Designing a nanobody against an adhesin head GIN domain

The binder covers a surface built mostly from β-strands, where charged and small polar side chains lie alongside a tyrosine, a histidine and an isoleucine. This surface belongs to a putative auto-transporter adhesin head GIN domain-containing protein from unclassified Bacteroidota, and the sequence shown may be one domain of it.

Target sequence: MKAKSIFCLAVFAMSVMLLSNCKKDRTKHSREISDAQNIRGIVVEGSWSVYLRQGEQSSAKIEYSAFLDDKIEARVDNDGYLYLKVRRSIGITRDDLKAIVTIPKIEYIKASGASHIHSEGVFEGKANKIELNGASKINSLTYRGNDIDMTLNGASRCNMSGVAERAKIEANGSSEATMPDFTTKTLEIYLNGSSDAFITITERATGKLSGASKLRYRGNADLSGVQLSGASSIQKAE

The binder is a nanobody of 113 residues, with the starting sequence: DVQLQASGGGSVQAGGSLRLSCVASQNVDSFPGVGWYRQVPGSQRERVALILADDIDYAGSVEGRFTISRDNAKNSIYLQMNNLKPEDSAVYYCRAQLNRPYWGQGTQVTVSS

Here is the predicted structure of the unmutated complex.
Amino acid sequence: MKAKSIFCLAVFAMSVMLLSNCKKDRTKHSREISDAQNIRGIVVEGSWSVYLRQGEQSSAKIEYSAFLDDKIEARVDNDGYLYLKVRRSIGITRDDLKAIVTIPKIEYIKASGASHIHSEGVFEGKANKIELNGASKINSLTYRGNDIDMTLNGASRCNMSGVAERAKIEANGSSEATMPDFTTKTLEIYLNGSSDAFITITERATGKLSGASKLRYRGNADLSGVQLSGASSIQKAE
Amino acid sequence: DVQLQASGGGSVQAGGSLRLSCVASQNVDSFPGVGWYRQVPGSQRERVALILADDIDYAGSVEGRFTISRDNAKNSIYLQMNNLKPEDSAVYYCRAQLNRPYWGQGTQVTVSS
């Protein structure tokens, strides 16, 4: 009789603790990042919703759910890279982590996890690098510049528009570069796995497609420098 | 695709007011960013006002005089322009950012001394 009563209390207490641990305080908090004077690039890890706007005065503000208050890393380093990271991301959704970032030019974007990047404005530059890993995504970004290097891994997705003189795209896994309104004179492209790209090319492309990857393109360009292997393909779009 | 129709421009004396409207072909809450730009002949378009993820930003030259807003029930984005100056004369364009930028057709604002 007594052992049965103690066991029932222990099971009930454990169930209450488990239910209490599942409830998260999603009250929204916000703060400005104090050292955000010269942002040149961003490094995002976790499940962030990042909103970039082009502007000459750099700034960064985050909005987050209260249960994350002691788990967020949001800082700018001495080289001007904004880090947006979260420790222990169990139970985090993109509604829990938002950043609004003003940046005059983009030199570097790295996004990992399941972060989504939105942008407003035209981002000019001479040489720019974009890295997307995991299930991260650039939903929109307008670029105008000379050189841009893009590396997409996992199931990442990049949606950009604008112009470049030279673009380099490497996509691996099941990554997608959907950029029909992005025009480059030259393209160096490597698509592997089941990765796809759609882009406008005006002069020439070089590189290699493998696996079940696909390049779609607009424009009158010389694609003869692109080697095909596996079940890969090139298709001109109108 | 997304279509934007801007209206509400016209001629006004300095110190006057105008309200610009931009009707979108879809719910304006679905756009991560909406804004107003202006352009004088021979210049690039400049951003005047922006709503990005509910955060509002203004160009310094119009802050305190212009107010951007949106109305999801009417699929509309507004720019209330008060205390207009001759240097505010321009063609005004609304812009919505989704997978790419979408632009409305311009509406002329002319402010006379």
């Amino acid at each position: 009789m007594k052992a049965k009563s103690i066991f029932c209390l222990a099971v009930f207490a454990m169930s209450v603790m488990l239910l209490s641990n599942c409830k998260k305080d999603r009250t929204k908090h916000s703060r400005e990042i104090s050292d955000a004077q010269n942002i040149r690039g961003i490094v995002v890890e976790g499940s962030w919703s990042v909103y970039l706007r082009q502007g000459e005065q750099s700034s960064a503000k985050i909005e987050y759910s209260a249960f994350l208050d002691d788990k967020i890393e949001a800082r700018v380093d001495n080289d001007g890279y904004l880090y947006l990271k979260v420790r222990r991301s169990i139970g985090i959704t993109r509604d829990d982590l938002k950043a609004i970032v003003t940046i005059p030019k983009i030199e570097y974007i790295k996004a990992s996890g399941a972060s989504h990047i939105h942008s407003e404005g035209v981002f000019e530059g001479k040489a720019n690098k974009i890295e997307l890993n995991g299930a991260s995504k650039i939903n929109s970004l307008t670029y105008r510049g000379n050189d841009i290097d893009m590396t997409l891994n996992g199931a990442s997705r990049c949606n950009m528009s604008g112009v470049a003189e030279r673009a380099k795209i490497e996509a691996n896994g099941s990554s997608e570069a959907t950029m029909p309104d992005f025009t480059t004179k030259t393209l160096e492209i490597y698509l592997n796995g089941s990765s796809d790209a759609f882009i406008t090319i005006t002069e020439r492309a070089t590189g290699k497609l493998s696996g079940a990857s696909k390049l779609r393109y607009r424009g009158n360009a010389d694609l003869s420098g692109v080697q095909l292997s596996g079940a890969s393909s090139i298709q001109k779009a109108e | 695709d997304v279509q934007l129709q801007a209206s509400g421009g016209g001629s006004v004396q300095a110190g006057g007011s105008l309200r610009l409207s931009c009707v979108a072909s879809q719910n304006v809450d679905s756009f991560p960013g909406v804004g107003w730009y202006r352009q004088v002949p021979g210049s690039q378009r400049e951003r005047v006002a922006l709503i990005l993820a509910d955060d509002i930003d203004y160009a310094g030259s119009v802050e305190g005089r212009f107010t951007i807003s949106r109305d999801n029930a009417k699929n509309s984005i507004y720019l209330q322009m008060n205390n207009l100056k001759p240097e505010d004369s321009a063609v005004y364009y609304c812009r919505a950012q989704l997978n790419r930028p979408y632009w409305g057709q311009g509406t002329q604002v002319t402010v006379s001394s």

Residues are numbered sequentially along each chain, not by an antibody convention. Every structure and outcome here is computed, and none is measured. Each variant is compared with the parent sequence, the best design up to that point. Substitutions always refer to the binder.

Variant 1. Gln97Tyr, Leu98Ser and Arg100Asn, all in CDR3, give a much lower predicted affinity. In the parent, Gln97 rests against target Ser140, the Leu98 backbone hydrogen-bonds to that serine, and Arg100 forms a salt bridge with target Asp181. Neutral asparagine cannot keep the charge pair, but the variant has no reliable pose, and the loss cannot be assigned to one substitution.

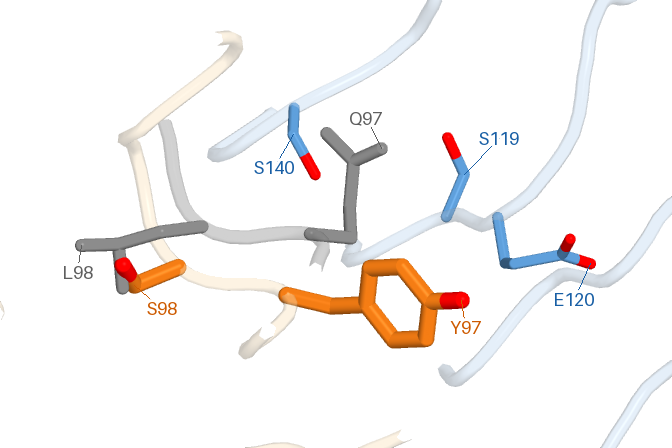
Gln97Tyr and Leu98Ser near target Ser119, Glu120 and Ser140, with old side chains gray, new ones orange and target residues blue. Only one of the repeated predictions is pictured each time, with dashes for its possible hydrogen bonds; the description keeps to bonds found in a majority of the models.

Variant 2. Asn99Asp in CDR3 leaves predicted affinity essentially unchanged. Asn99 only brushes target Asn139, Ser140 and Asn159, while Asp99 hydrogen-bonds to Asn159 through its backbone. That bond does not use the new carboxylate, which may be why the added charge matters little. The parent sequence is retained.

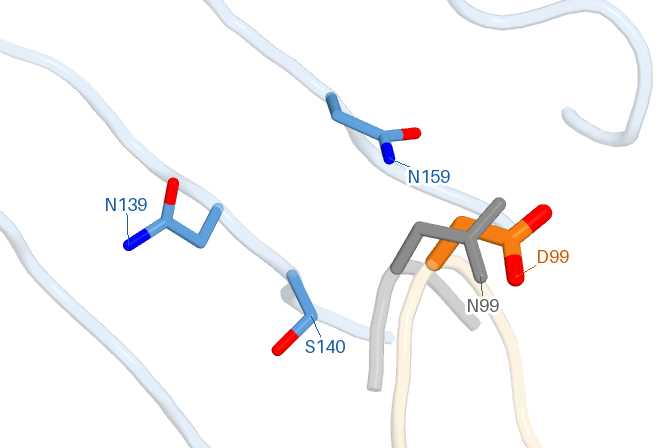
Asn99Asp with target Asn139, Ser140 and Asn159.

Variant 3. With Asp54Trp in CDR2 and Gln97Trp and Leu98Thr in CDR3, predicted affinity is far lower. Asp54 originally grazes target Lys98, and the other two residues meet target Ser140. Two large indole rings may be hard to accommodate beside these polar groups, although the complex is too uncertain to show their contacts.

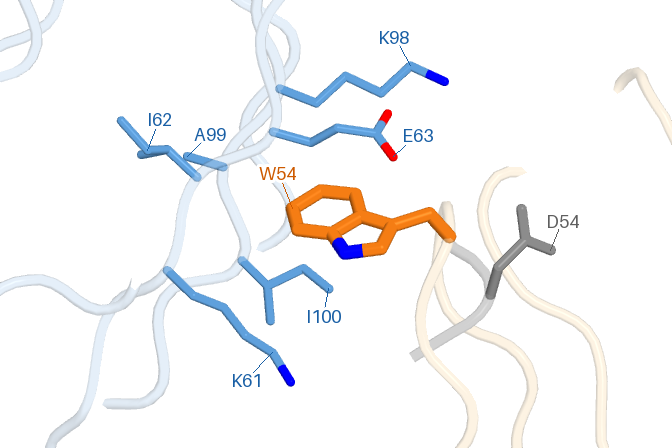
Asp54Trp with target Lys61, Glu63, Lys98 and Ile100.

Variant 4. Leu50Ala and Asp55Met in CDR2, with Pro101Lys in CDR3, lower predicted affinity sharply. In the parent, Leu50 packs against target Arg53 and Glu120, Asp55 pairs with target Arg53 and Lys61 and touches Ile100, and Pro101 skims Thr142 and Ser161. No dependable pose emerges. Alanine removes packing surface and methionine removes a complementary charge, so either could contribute.

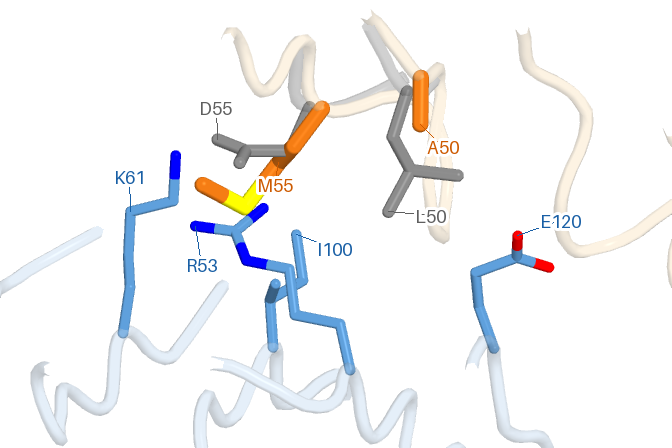
Asp55Met and Leu50Ala laid onto the parent's pose, with target Arg53, Lys61, Ile100 and Glu120.

Variant 5. The CDR3 substitutions Leu98Gln, Asn99Gln and Pro101Tyr yield a much lower predicted affinity. Apart from the Leu98 backbone bond to target Ser140, the original residues touch the target only lightly, and the variant cannot be placed with confidence. A change in loop shape is possible, but the contacts do not explain so large a loss.

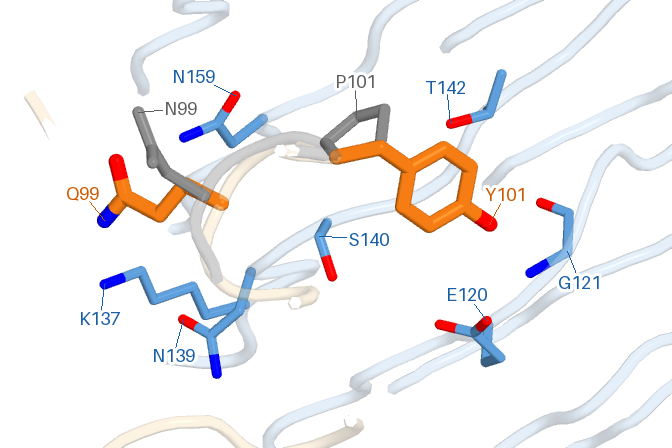
Asn99Gln and Pro101Tyr laid onto the parent's pose, with target Asn139, Ser140, Thr142 and Asn159.

Variant 6. When Ala53Leu and Asp55Phe in CDR2 accompany Arg95Lys in CDR3, predicted affinity falls steeply. Ala53 originally lies against target Tyr51, and Arg95 pairs with target Glu120. Lysine keeps the positive charge, whereas phenylalanine cannot form the salt bridges of Asp55 and leucine may crowd the tyrosine. With no settled pose, these remain inferences.

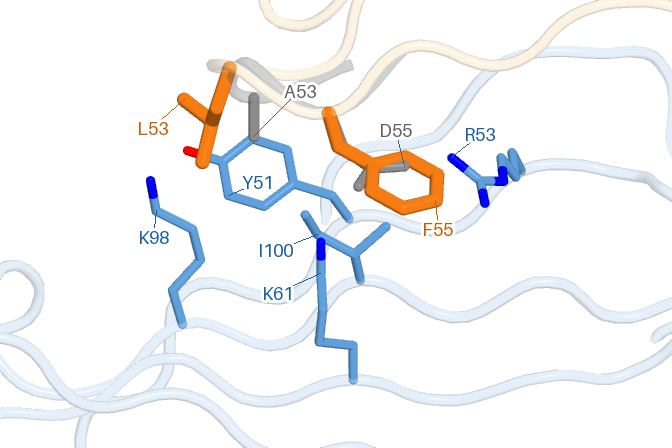
Asp55Phe and Ala53Leu laid onto the parent's pose, with target Tyr51, Arg53, Lys61 and Ile100.

Variant 7. Gly33Ala in CDR1 and Gln97Lys in CDR3 make predicted affinity lower. Ala33 reaches target Glu120, where glycine has no lasting contact, and Lys97 replaces simple packing with hydrogen bonds to target Ser140 and the Ser119 backbone. Elsewhere, binder Arg100 loses its salt bridge to Asp181. New contacts at the substituted positions therefore need not improve the interface as a whole.

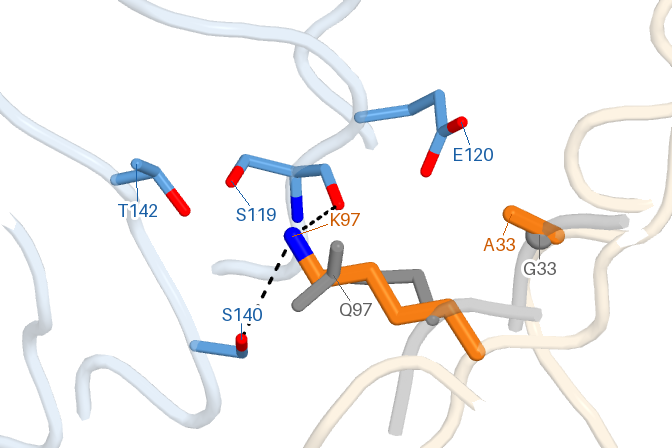
Gln97Lys and Gly33Ala with target Ser119, Glu120, Ser140 and Thr142.

Variant 8. For Arg95Lys alone, predicted affinity is higher. Lysine keeps the salt bridge to target Glu120 without arginine's additional packing, and the binder's framework residue Arg47 now pairs with that glutamate too. Binder Gln97 shifts from Ser140 to Glu120. The smaller charged group may leave room for the extra pairing, and the result points to the CDR2 substitutions as the trouble in variant 6. This becomes the parent sequence.

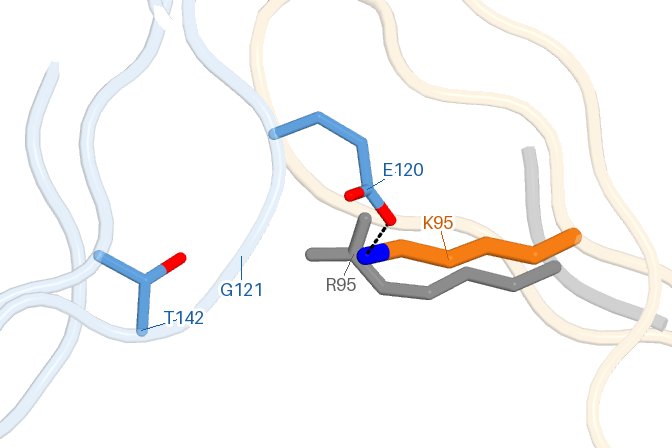
Arg95Lys with target Glu120, Gly121 and Thr142.

Variant 9. Pro101Val results in lower predicted affinity. Proline's faint contact with target Thr142 and Ser161 disappears, although binder Gln97 gains a hydrogen bond to the target's Ser119 backbone. Valine offers these hydroxyl-bearing residues no polar side-chain partner, but neither does proline, so the contacts account poorly for the decline.

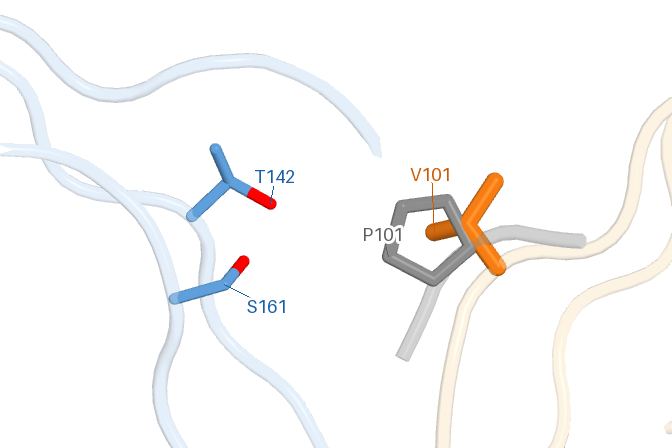
Pro101Val with target Thr142 and Ser161.

Variant 10. Combining Gln97Asn with Asn99Asp gives a far lower predicted affinity. Asn97 exchanges packing on target Glu120 for hydrogen bonds to it and to the Ser119 backbone, while Asp99 stays peripheral. Binder Asp54 gains a salt bridge to target Lys98, but binder Leu98 loses its backbone bond to Ser140. Since Asn99Asp is neutral in variant 2, the shorter side chain at 97 is the likelier cause, perhaps by displacing the loop.

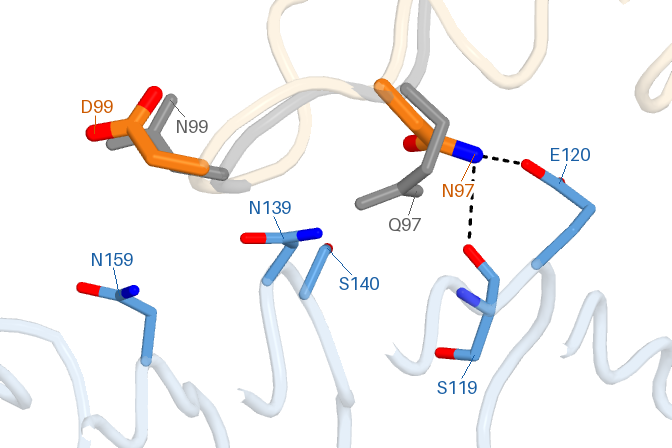
Gln97Asn and Asn99Asp with target Ser119, Glu120, Asn139, Ser140 and Asn159.

Variant 11. Leu52Val in CDR2 together with Arg100Lys lowers predicted affinity. Lys100 preserves both the packing and the salt bridge at target Asp181. Val52 still meets target Tyr51 but touches Glu120 in place of Arg53. A short, β-branched side chain may fill this space less well, though the two substitutions are not tested separately.

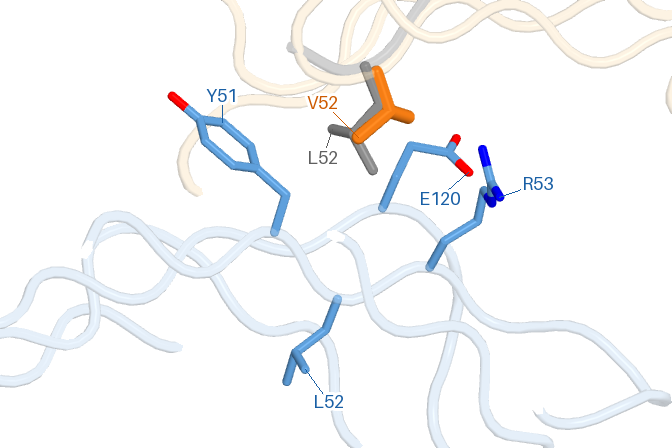
Leu52Val with target Tyr51, Leu52, Arg53 and Glu120.

Variant 12. After Pro32Glu in CDR1, Leu52Pro and Lys95Ile, predicted affinity is much lower. The parent uses these positions to pack on target His118, to cover Tyr51 and Arg53, and to pair with Glu120, respectively. The variant finds no convincing pose. Isoleucine cannot balance the glutamate's charge, and proline may distort the CDR2 backbone.

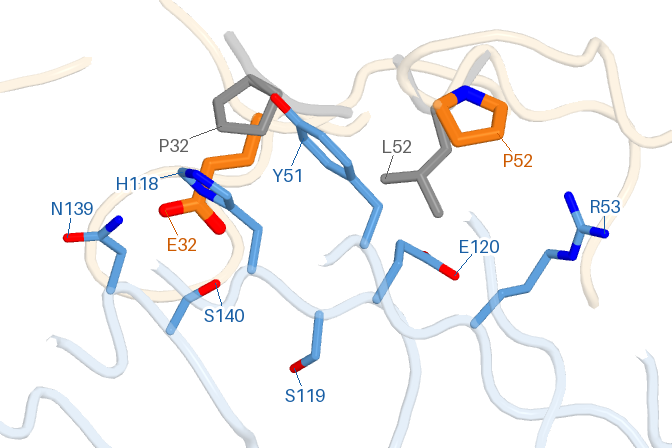
Leu52Pro and Pro32Glu laid onto the parent's pose, with target Tyr51, Arg53, His118 and Glu120.

Variant 13. Pro32Arg, Leu52Phe and Pro101Asn bring a large drop in predicted affinity. The binding arrangement becomes uncertain, so the new contacts cannot be read. Arginine puts a long, charged chain where compact proline meets target His118, and a rigid phenyl ring may fit poorly between target Tyr51 and Arg53. The part played by Asn101, replacing a marginal contact, is unknown.

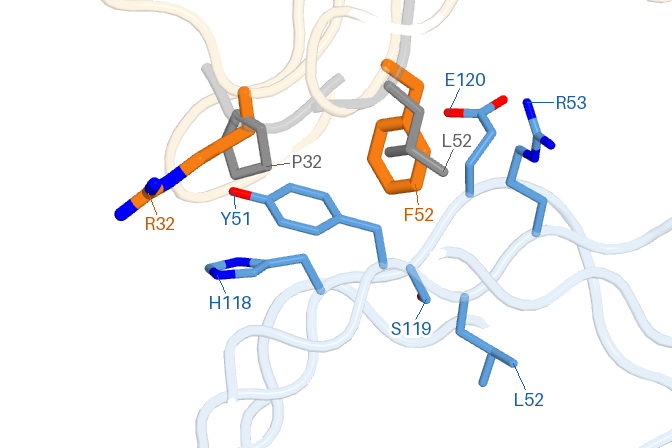
Leu52Phe and Pro32Arg with target Tyr51, Arg53, His118 and Glu120.

Variant 14. With Leu52Met and Asn99Asp, predicted affinity is higher. Where leucine covers target Tyr51 and Arg53, methionine spreads across the target's Tyr51, Leu52, His118, Ser119 and Glu120. Asp99 again makes a backbone hydrogen bond to target Asn159. Its neutral result in variant 2 suggests that the long, flexible methionine supplies the gain, though that test uses an earlier parent. Both substitutions are carried forward.

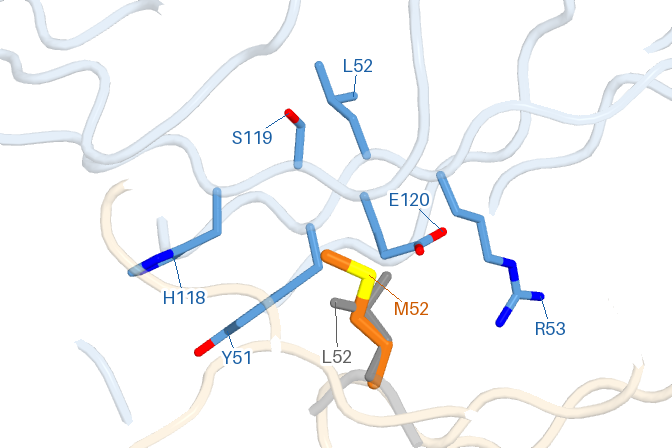
Leu52Met with target Tyr51, Leu52, Arg53, His118, Ser119 and Glu120.

Variant 15. Asp57Tyr in CDR2, Gln97Ala and Pro101Asn together raise predicted affinity. Tyr57 packs on target Arg53 as aspartate does, now offering a ring that suits a flat guanidinium group. Ala97 withdraws from target Glu120 and only grazes Ser119 and Ser140, while Asn101 turns a slight touch on Thr142 into a hydrogen bond. The backbone bond to Ser140 passes from binder Leu98 to Asp99, Pro32 gains contact with target Tyr51, and Asp55 loses its salt bridge to Arg53. No single substitution can take the credit, and all three enter the parent sequence.

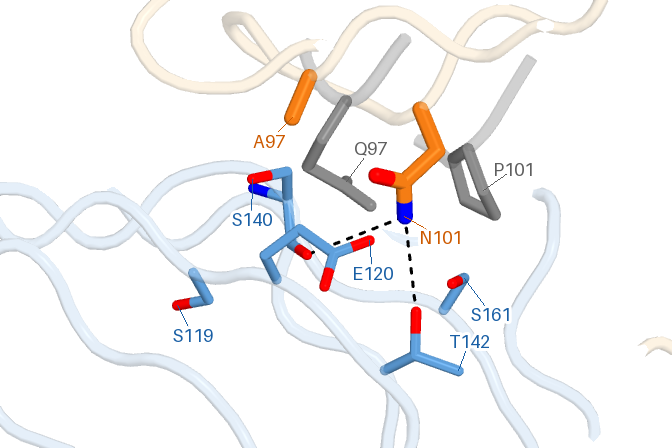
Gln97Ala and Pro101Asn with target Ser119, Glu120, Ser140, Thr142 and Ser161.

Variant 16. Leu50Tyr on its own makes predicted affinity far lower. Leucine sits against target Arg53 and Glu120, and the tyrosine variant has no trustworthy pose. The larger, rigid ring probably does not fit between them. Together with the alanine in variant 4, this suggests a preference for a medium-sized aliphatic side chain.

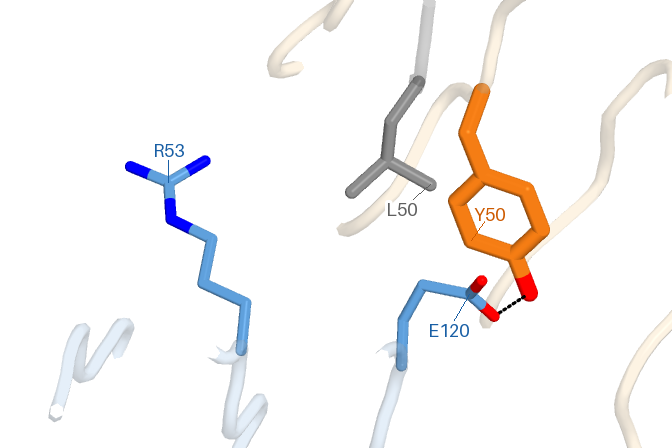
Leu50Tyr with target Arg53 and Glu120.

Variant 17. For Asp55Glu, Tyr57Arg and Leu98Met, predicted affinity is much lower. In the parent, Asp55 pairs with target Lys61, Tyr57 lies on Arg53, and Leu98 brushes Asn139 and Ser140. Arginine at 57 could be repelled by target Arg53, and the longer glutamate could misplace its charge. The pose is too doubtful to distinguish these possibilities.

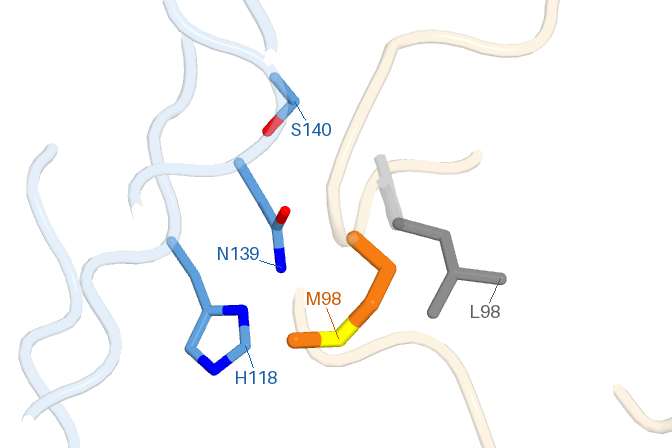
Leu98Met laid onto the parent's pose, with target His118, Asn139 and Ser140.

The best design is variant 15, which carries Leu52Met, Asp57Tyr, Arg95Lys, Gln97Ala, Asn99Asp and Pro101Asn. Its predicted affinity is far higher than that of the starting design, and its interface is modelled with confidence.

Final sequence: DVQLQASGGGSVQAGGSLRLSCVASQNVDSFPGVGWYRQVPGSQRERVALIMADDIYYAGSVEGRFTISRDNAKNSIYLQMNNLKPEDSAVYYCKAALDRNYWGQGTQVTVSS

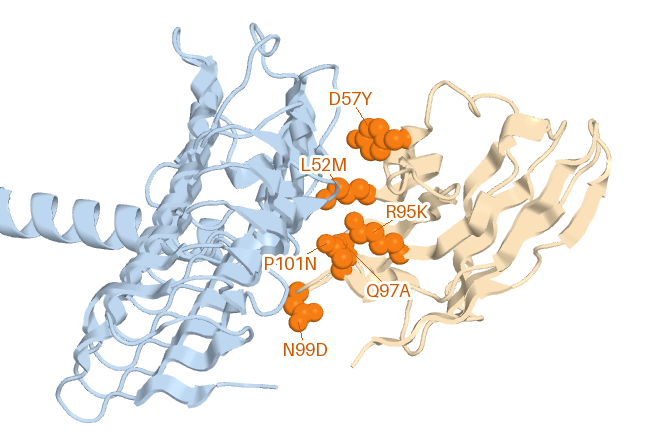
The whole final complex, with the target pale blue, the binder pale orange and side chains that differ from the start as orange spheres.

The predictions favor a binder that surrounds target Glu120 with complementary groups: positive charges from Lys95 and Arg47, a hydrogen bond from Tyr37, and packing from Leu50 and Met52. Position 52 appears to suit a flexible hydrophobic chain that reaches from target Tyr51 to His118, with compact Pro32 and Ala53 packing nearby. Target Lys61 is matched by the short, acidic Asp55, and target Arg53 by Leu50 and the ring of Tyr57.

Around this center, the favored contacts are polar. The Asp99 backbone bonds to the backbone of target Ser140, Asn101 to Thr142, and framework Gln44 to Arg144. Position 97 can be small, and extra hydrogen bonds from it accompany no predicted gain.

The clearest substitutions to avoid are tyrosine at 50 and valine at 101, each unfavorable alone. Evidence from combined substitutions also argues, less firmly, against replacing Pro32, Asp55 or Leu98, removing the charge at 95, placing arginine at 57, or using a short or rigid side chain at 52.